# Reading a minibinder's interface with a DUF1579 protein

The surface this binder covers is mostly loop, with hydrophobic side chains set among arginines and a short polar stretch of strand alongside. It belongs to a DUF1579 domain-containing protein from Pseudomonadota.

Target sequence: MRVIPEARLSIQPIRTQDDTTPPHSRICADGQPTDTIVAGVVREACVGRDSYYLLFMTEDIPYEEALHIHLLDPGMRRVESAQIGAPYATGSFRSLQLDGSGAVNFEFMGGTTWTVRVWDRPRRHIPFFSDPRGVSRTLRFSSRLQIDGAPVPAPAR

Starting binder, a helical design of 65 residues: MSAEEEARRREEKLREIRELMREFFGDDADEEFARLLRYGPTDDDIDFALRILKKVLELERRREQ

Predicted starting complex, target first:
């Protein structure tokens, strides 16, 4: 896994007048708009390898930040997405680290370390069970994204 | 109920969860079970896990027939 430069993969926010539409952006490949639309308007990071991109986006909404995690194929089409967030929670994406094992470590919510791993093939997954609290995504029984973390620190001993 | 009985019931539920996970997750089951325990599940979390695993496996069996 390596950091993907903005010149290779960038985003173009889409302005809407409809407050009920979640903030979203168009993916641009080498400066050229694609048909791919993803949630978020701030490009926090992008990592990847020859077989995928992993894009981290936020909504730029004060005091109600959500982190969107998008898995894209080599053509920059969306494969699957997940969101980390909670009501009235604040978060700031920082401290991105690649650990050499194919995992991405970062901080966002709860002052804890979050980890995202991309599997080469889909693994079985159970909605609401296989994810930490604060994670939301489409109800499916398989996924290439493993998300680990906690929205708050563990209670003191 | 005594503290010993509560601990025994918790262990029985965890054993059942592990068996159901082996059926659903196959070779990945040990890793998924370790992930469940790492989060420090409450008794309510364990009851929820047991219910959802049974429902998911029921759905899987129906789709195969």
């Amino acid at each position: 896994m390596r950091v993907i430069p903005e010149a290779r993969l960038s985003i173009q926010p889409i302005r809407t007048q409809d407050d009920t539409t979640p903030p979203h952006s168009r993916i641009c490949a080498d400066g050229q708009p694609t048909d791919t639309i993803v949630a978020g308007v701030v490009r926090e990071a992008c990592v990847g390898r020859d077989s995928y991109y992993l894009l981290f986006m936020t909504e730029d909404i004060p005091y109600e930040e959500a982190l969107h995690i998008h898995l894209l194929d080599p053509g920059m089409r969306r494969v699957e997405s997940a969101q980390i967030g909670a009501p009235y929670a604040t978060g700031s994406f920082r401290s991105l680290q690649l650990d050499g094992s194919g995992a991405v470590n970062f901080e966002f919510m709860g002052g804890t370390t979050w980890t995202v791993r991309v599997w080469d093939r889909p693994r079985r997954h159970i909605p609401f069970f296989s994810d930490p609290r604060g994670v939301s995504r489409t109800l499916r029984f398989s996924s290439r994204l493993q998300i680990d973390g906690a929205p708050v620190p563990a209670p003191a001993r | 109920m005594s503290a010993e009985e509560e601990a025994r019931r918790r262990e029985e539920k965890l054993r059942e969860i592990r068996e159901l996970m082996r059926e659903f997750f196959g070779d990945d089951a040990d890793e998924e079970f370790a992930r469940l325990l790492r989060y420090g599940p409450t008794d309510d979390d364990i009851d929820f896990a047991l219910r959802i695993l049974k429902k998911v496996l029921e759905l899987e069996r129906r789709r195969e027939q």

All structures and binding effects here are model predictions, so experiments might tell a different story. Every mutation is in the binder, and every residue numbered above 65 belongs to the target.

## Phe24→Tyr/Tyr39→Asn

Problem: What happens when helix 1 gains a hydroxyl and helix 2 loses a ring?

Solution: The mutant ranks far higher than the start and is carried forward. Tyr24 keeps the old contacts with target Arg124 and Ile126, leaves Phe141, and adds a hydrogen bond to the His125 backbone. Asn39 gives up tyrosine's contacts with Pro132 and Asp148. The new hydrogen bond plausibly helps, although the two mutations are not separated.

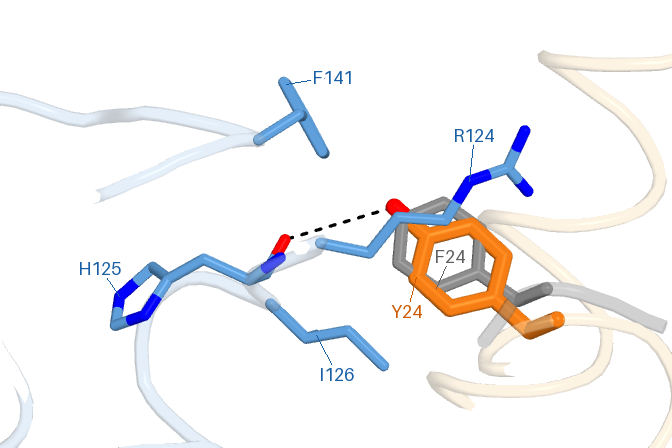
Phe24→Tyr beside target Arg124, His125, Ile126 and Phe141, with the old side chain gray, the new one orange and target residues blue. Dashes in these pictures mark polar contacts in a single prediction; only those that persist from model to model count as bonds in the text.

## Glu31→Ser/Glu32→Leu/Phe48→Tyr

Problem: Can helix 2 spare two acids while helix 3 takes a tyrosine?

Solution: Predicted affinity falls, and the mutant is dropped. Both glutamates only graze the target beforehand. Tyr48 keeps target Phe128 but loses Phe129, and binder Arg35 loses Gln146 and the Ile147 backbone. Either loss could contribute.

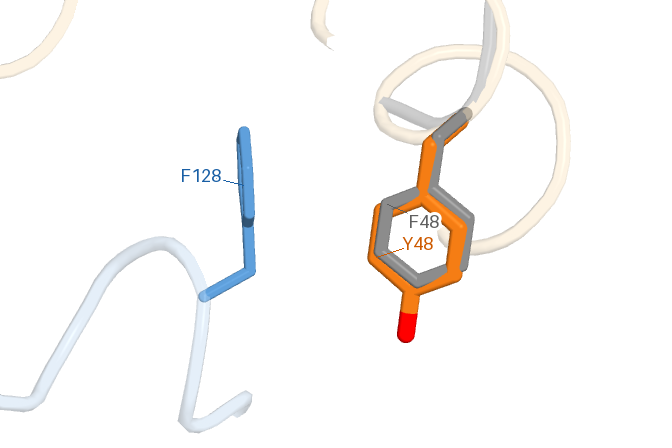
Phe48→Tyr near target Phe128, with the old binder laid onto the new pose.

## Leu36→Gln/Val56→Thr

Problem: How do polar replacements fare at two hydrophobic positions?

Solution: They rank lower than the best design so far and are not kept. Gln36 touches target Phe129 more fully than leucine and bonds to its backbone, while Thr56 adds Phe141 to valine's Ile126 contact. Binder Phe48, however, loses Phe129. Taking polar groups out of water may cost more than the added contacts repay.

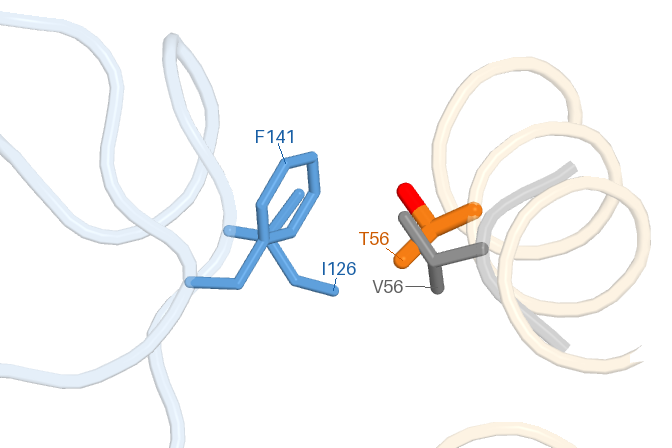
Val56→Thr with target Ile126 and Phe141.

## Tyr24→Phe/Phe48→Gln

Problem: What if position 24 reverts to phenylalanine and position 48 becomes an amide?

Solution: The pair is predicted to be damaging and is set aside. Phe24 regains target Phe141 but forfeits the His125 backbone bond. Gln48 holds neither Phe128 nor Phe129, and binder Ile52 loses packing too. The missing hydroxyl and the missing ring are both reasonable suspects.

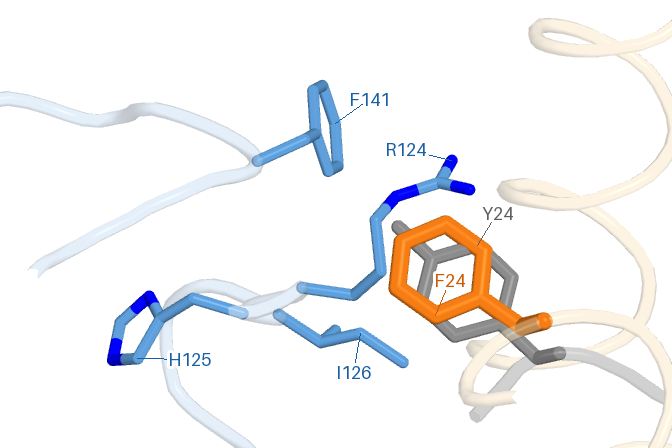
Tyr24→Phe among target Arg124, His125, Ile126 and Phe141.

## Tyr24→Trp/Val56→Trp/Glu60→Asp

Problem: What do two tryptophans and a shorter acid bring?

Solution: This mutant ranks far lower and is discarded. It has no reliable placement, so its contacts are unknown. Tyr24 and Val56 both rest on target Ile126, where two larger side chains might crowd each other. Aspartate may also fall short of the salt bridge that Glu60 makes with Arg124.

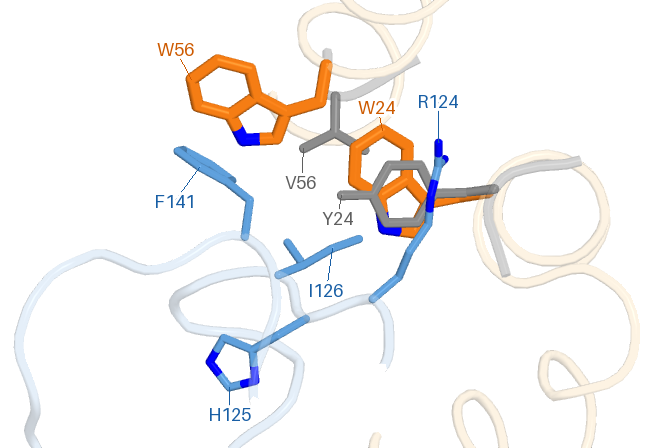
Tyr24→Trp/Val56→Trp with target Arg124, His125, Ile126 and Phe141.

## Asp28→Gln/Asp45→Glu/Ala49→Leu

Problem: How does the interface respond to three longer side chains?

Solution: Predicted affinity rises sharply, making this the best design so far. Gln28 stays against target Arg123 without the former salt bridge. Glu45 keeps the bridge to Arg133 and now also lies against Phe129, which Leu49 touches as alanine did.

The binder shifts, forming hydrogen bonds from Glu32 to target Ser130, and from Tyr24 and Asn39 to the backbones of Phe141 and Asp131, respectively. Binder Met21 leaves Phe129, and Arg35 loses its bonds to the target backbone. Fuller burial of Phe129 and the new bonds may explain the gain, but no single mutation can be credited.

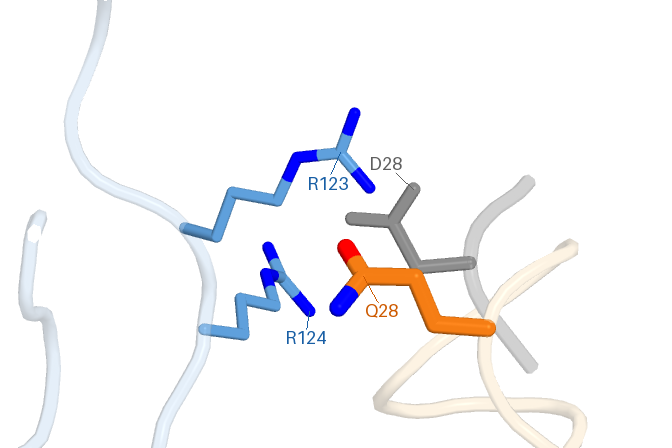
Asp28→Gln beside target Arg123 and Arg124.

## Tyr24→Leu/Gly40→Pro

Problem: What follows from an aliphatic residue at 24 and a stiffer binder loop?

Solution: The combination is predicted to be severely damaging and is rejected. No dependable bound structure emerges. Leucine lacks the hydroxyl that Tyr24 offers the target backbone. Proline has no amide hydrogen and restricts the chain, which could disrupt the backbone bond between Gly40 and target Arg133.

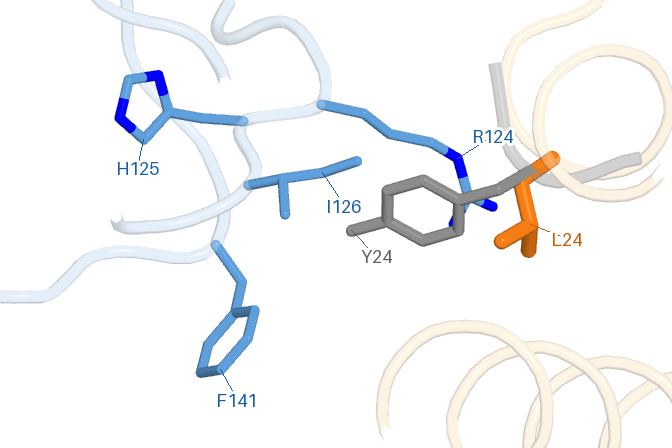
Tyr24→Leu with target Arg124, His125, Ile126 and Phe141.

## Gln28→His/Leu36→Phe/Ile52→Val

Problem: Does it matter if helix 2 gains two rings and position 52 shrinks?

Solution: These mutations are predicted to be tolerated, with no clear gain, so they are not adopted. His28 adds a hydrogen bond to target Arg123, and Phe36 takes over leucine's contact with Phe129. Val52 leaves Phe129 and only brushes Ile126 and Phe141. Gains and losses may cancel.

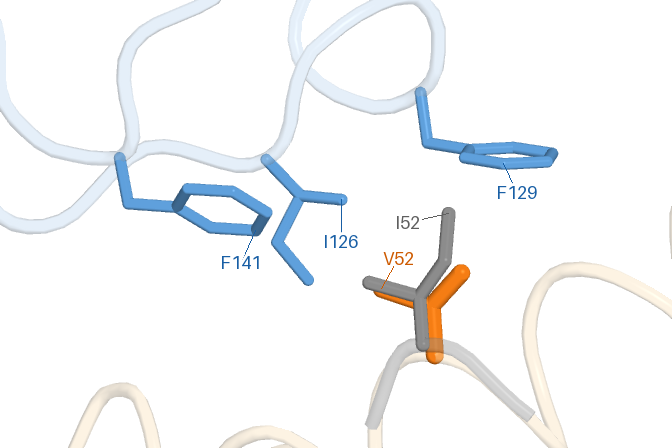
Ile52→Val near target Ile126, Phe129 and Phe141.

## Tyr24→Met/Arg35→Tyr

Problem: Can methionine serve at 24 while tyrosine replaces an arginine?

Solution: Predicted affinity falls steeply, and neither mutation stays. The binding geometry is uncertain, leaving only the old contacts as clues. Neutral Tyr35 cannot reproduce arginine's salt bridge to target Asp148, and Met24 has no hydroxyl for the Phe141 backbone.

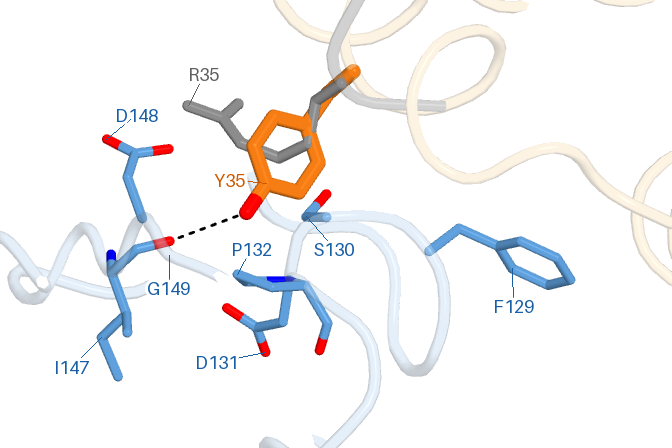
Arg35→Tyr with target residues including Ser130, Ile147 and Asp148.

## Glu32→Asn/Glu45→Arg/Ile52→Phe

Problem: What comes of neutralizing one charge, reversing another and enlarging position 52?

Solution: The result ranks far lower and is abandoned. The model cannot place it with confidence. Arg45 would put a positive charge by target Arg133, formerly its salt-bridge partner. Asn32 might miss Ser130, and Phe52 might overfill isoleucine's space among Ile126, Phe129 and Phe141.

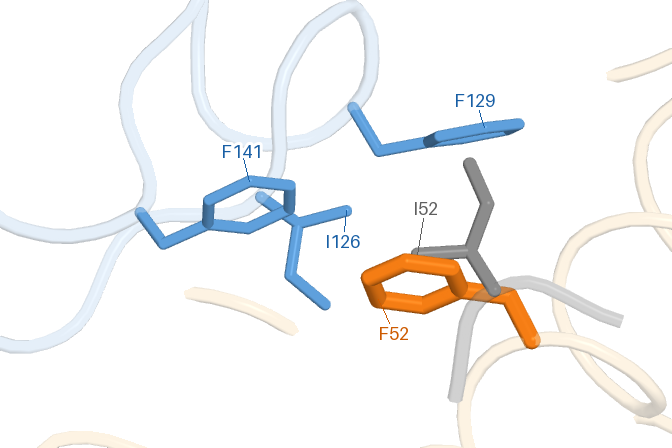
Ile52→Phe with target Ile126, Phe129 and Phe141.

## Leu36→Ile/Glu45→Gly/Val56→Asn

Problem: How do altered branching, a glycine and an amide work together?

Solution: Together they are predicted to be very damaging, and none is retained. Ile36 still meets target Phe129 and Asn56 still meets Phe141, but Gly45 loses the Arg133 salt bridge and most of its Phe129 contact. Binder Tyr24 and Glu32 each lose a hydrogen bond as well. Glycine may additionally loosen helix 3.

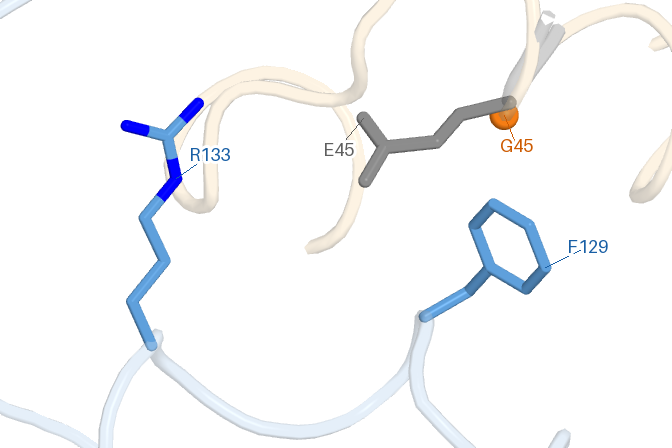
Glu45→Gly beside target Phe129 and Arg133.

## Phe48→Ile/Ile52→Leu

Problem: What if two hydrophobic residues in helix 3 change shape?

Solution: The ranking is about level, so the best design so far stands. Both new residues touch target Phe129, though position 48 loses Phe128 and position 52 loses Ile126 and Phe141. Binder Tyr24 recovers its bond to the His125 backbone, which may compensate.

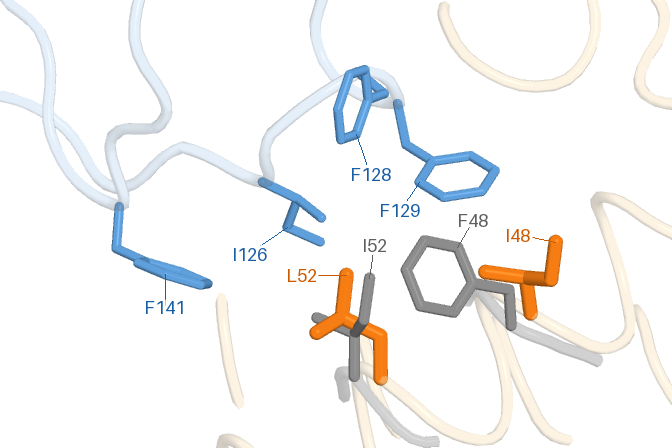
Phe48→Ile/Ile52→Leu among target Ile126, Phe128, Phe129 and Phe141.

## Tyr24→Gln/Phe25→Tyr/Gln28→Tyr

Problem: Can tyrosines at 25 and 28 take over from the one at 24?

Solution: A large fall in predicted affinity rules this mutant out. Its position on the target is unresolved. Glutamine can hydrogen-bond but lacks the ring that Tyr24 lays against target Arg124 and Ile126. The new tyrosines could also disturb the fit of Phe25 along Arg124 to Ile126, or of Gln28 against Arg123.

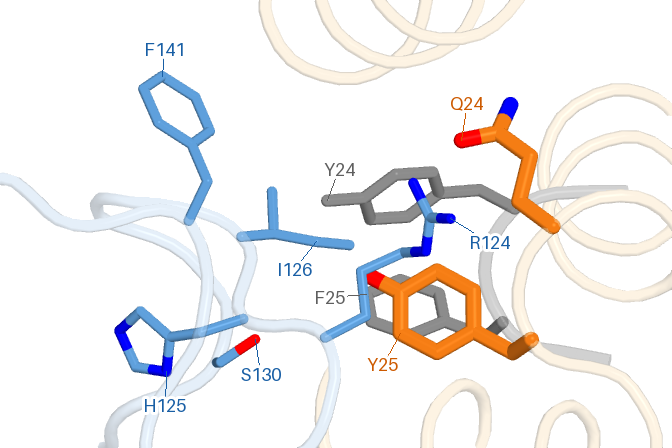
Tyr24→Gln/Phe25→Tyr with target Arg124, His125, Ile126, Ser130 and Phe141.

## Leu36→Arg/Glu60→Lys

Problem: How is extra positive charge received?

Solution: The mutant ranks much lower and goes no further. Arg36 keeps leucine's Phe129 contact and bonds to the target backbone at Phe129 and Asp131, but Lys60 loses the salt bridge to Arg124. The binder moves, and Asn39 and Gly40 lose their backbone bonds to Arg133. Added positive charge probably suits this arginine-rich loop poorly.

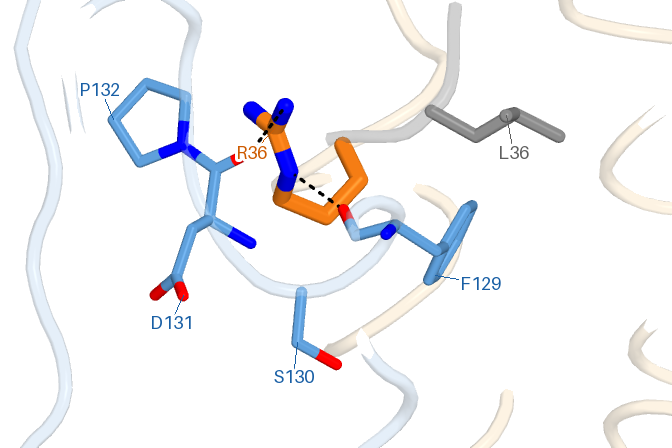
Leu36→Arg along target Phe129, Ser130, Asp131 and Pro132.

## Glu23→Ser/Glu32→Asp

Problem: What is the effect of replacing two glutamates with shorter residues?

Solution: It is predicted to be strongly damaging, so both glutamates remain. Position 23 goes from no lasting contact to a faint one with target Arg124. Asp32 loses the Ser130 hydrogen bond, and binder Tyr24 loses its bond to Phe141. Reach at position 32 may matter, though these contacts hardly explain so large a drop.

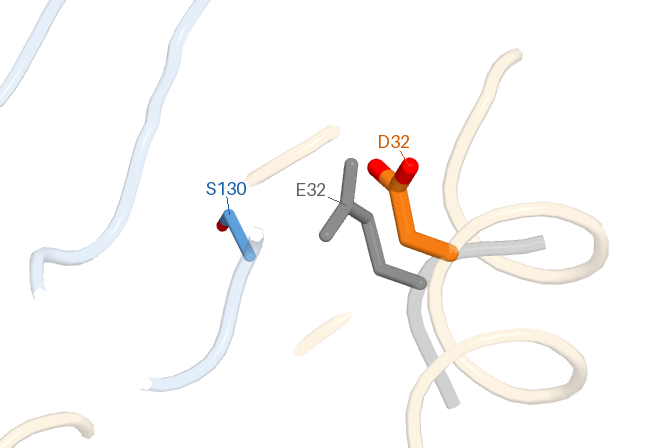
Glu32→Asp near target Ser130.

## Glu32→Tyr/Ile52→Gln

Problem: What if position 32 turns aromatic and position 52 turns polar?

Solution: Predicted affinity falls a long way, and the pair is left behind. No trustworthy arrangement is found. Tyr32 may be unable to copy glutamate's bond to target Ser130, while Gln52 would bring an amide into isoleucine's hydrophobic surroundings.

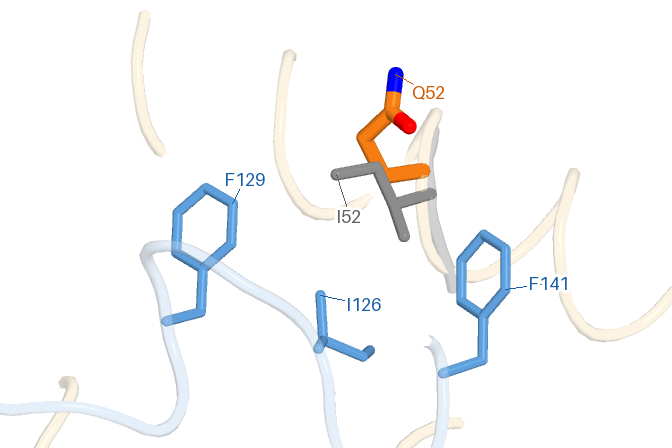
Ile52→Gln with target Ile126, Phe129 and Phe141.

## Arg15→Val/Met21→Tyr

Problem: Do two helix 1 positions without lasting target contacts make a difference?

Solution: The mutations are predicted to be advantageous, and both are kept. Val15 remains off the interface, whereas Tyr21 reaches target Ile126. Binder Tyr24 adds the His125 backbone bond, and Ile52 loses Phe129. Better coverage around Ile126 is a plausible cause, though Val15 could contribute indirectly.

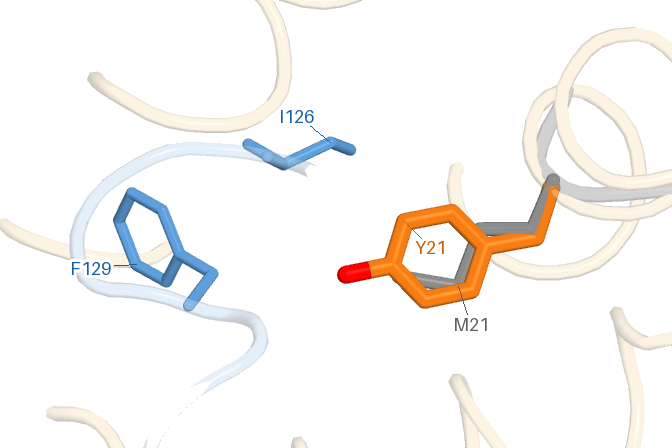
Met21→Tyr beside target Ile126 and Phe129.

## The resulting design

This last mutant is the overall best and ranks far higher than the start, with a confidently predicted interface. It carries Arg15→Val/Met21→Tyr/Phe24→Tyr/Asp28→Gln/Tyr39→Asn/Asp45→Glu/Ala49→Leu.

Final sequence: MSAEEEARRREEKLVEIRELYREYFGDQADEEFARLLRNGPTDDEIDFLLRILKKVLELERRREQ

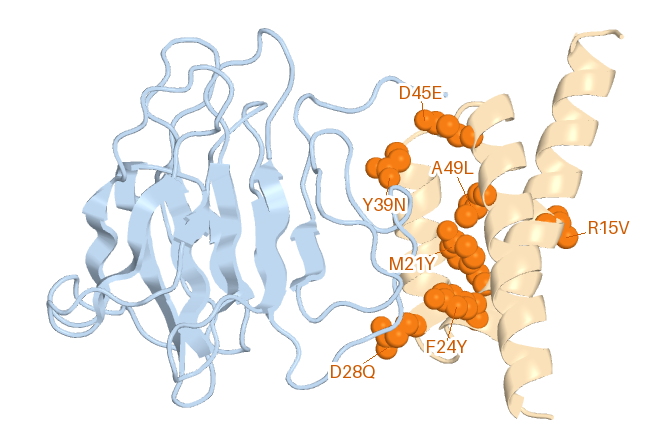
The whole final complex, with the target pale blue, the binder pale orange and side chains that differ from the start as orange spheres.

## What this target wants from a binder

The predictions favor hydrophobic cover for target Ile126, Phe128, Phe129 and Phe141, supplied by binder Tyr21, Tyr24, Phe25, Leu36, Phe48, Leu49, Ile52, Leu53 and Val56. Positions 36, 48 and 52 accept some nonpolar alternatives. At 24 they favor tyrosine, whose ring packs while its hydroxyl can reach the target backbone. Every mutant replacing it ranks lower, although each carries other mutations too.

Around this patch, the predictions favor Glu45 and Glu60 opposite target Arg133 and Arg124, Arg35 and Arg38 opposite Asp148, and Glu32 reaching Ser130. Binder Asn39 and Gly40 add hydrogen bonds along the target loop.

Since the mutations come in groups, the cautions are inferences. The predictions disfavor polar residues in place of the nonpolar ones at 36, 48, 52 and 56, large rings at 52 or 56, and shortening or removing the acids at 32, 45 and 60, including swaps that set a positive charge against the target's arginines.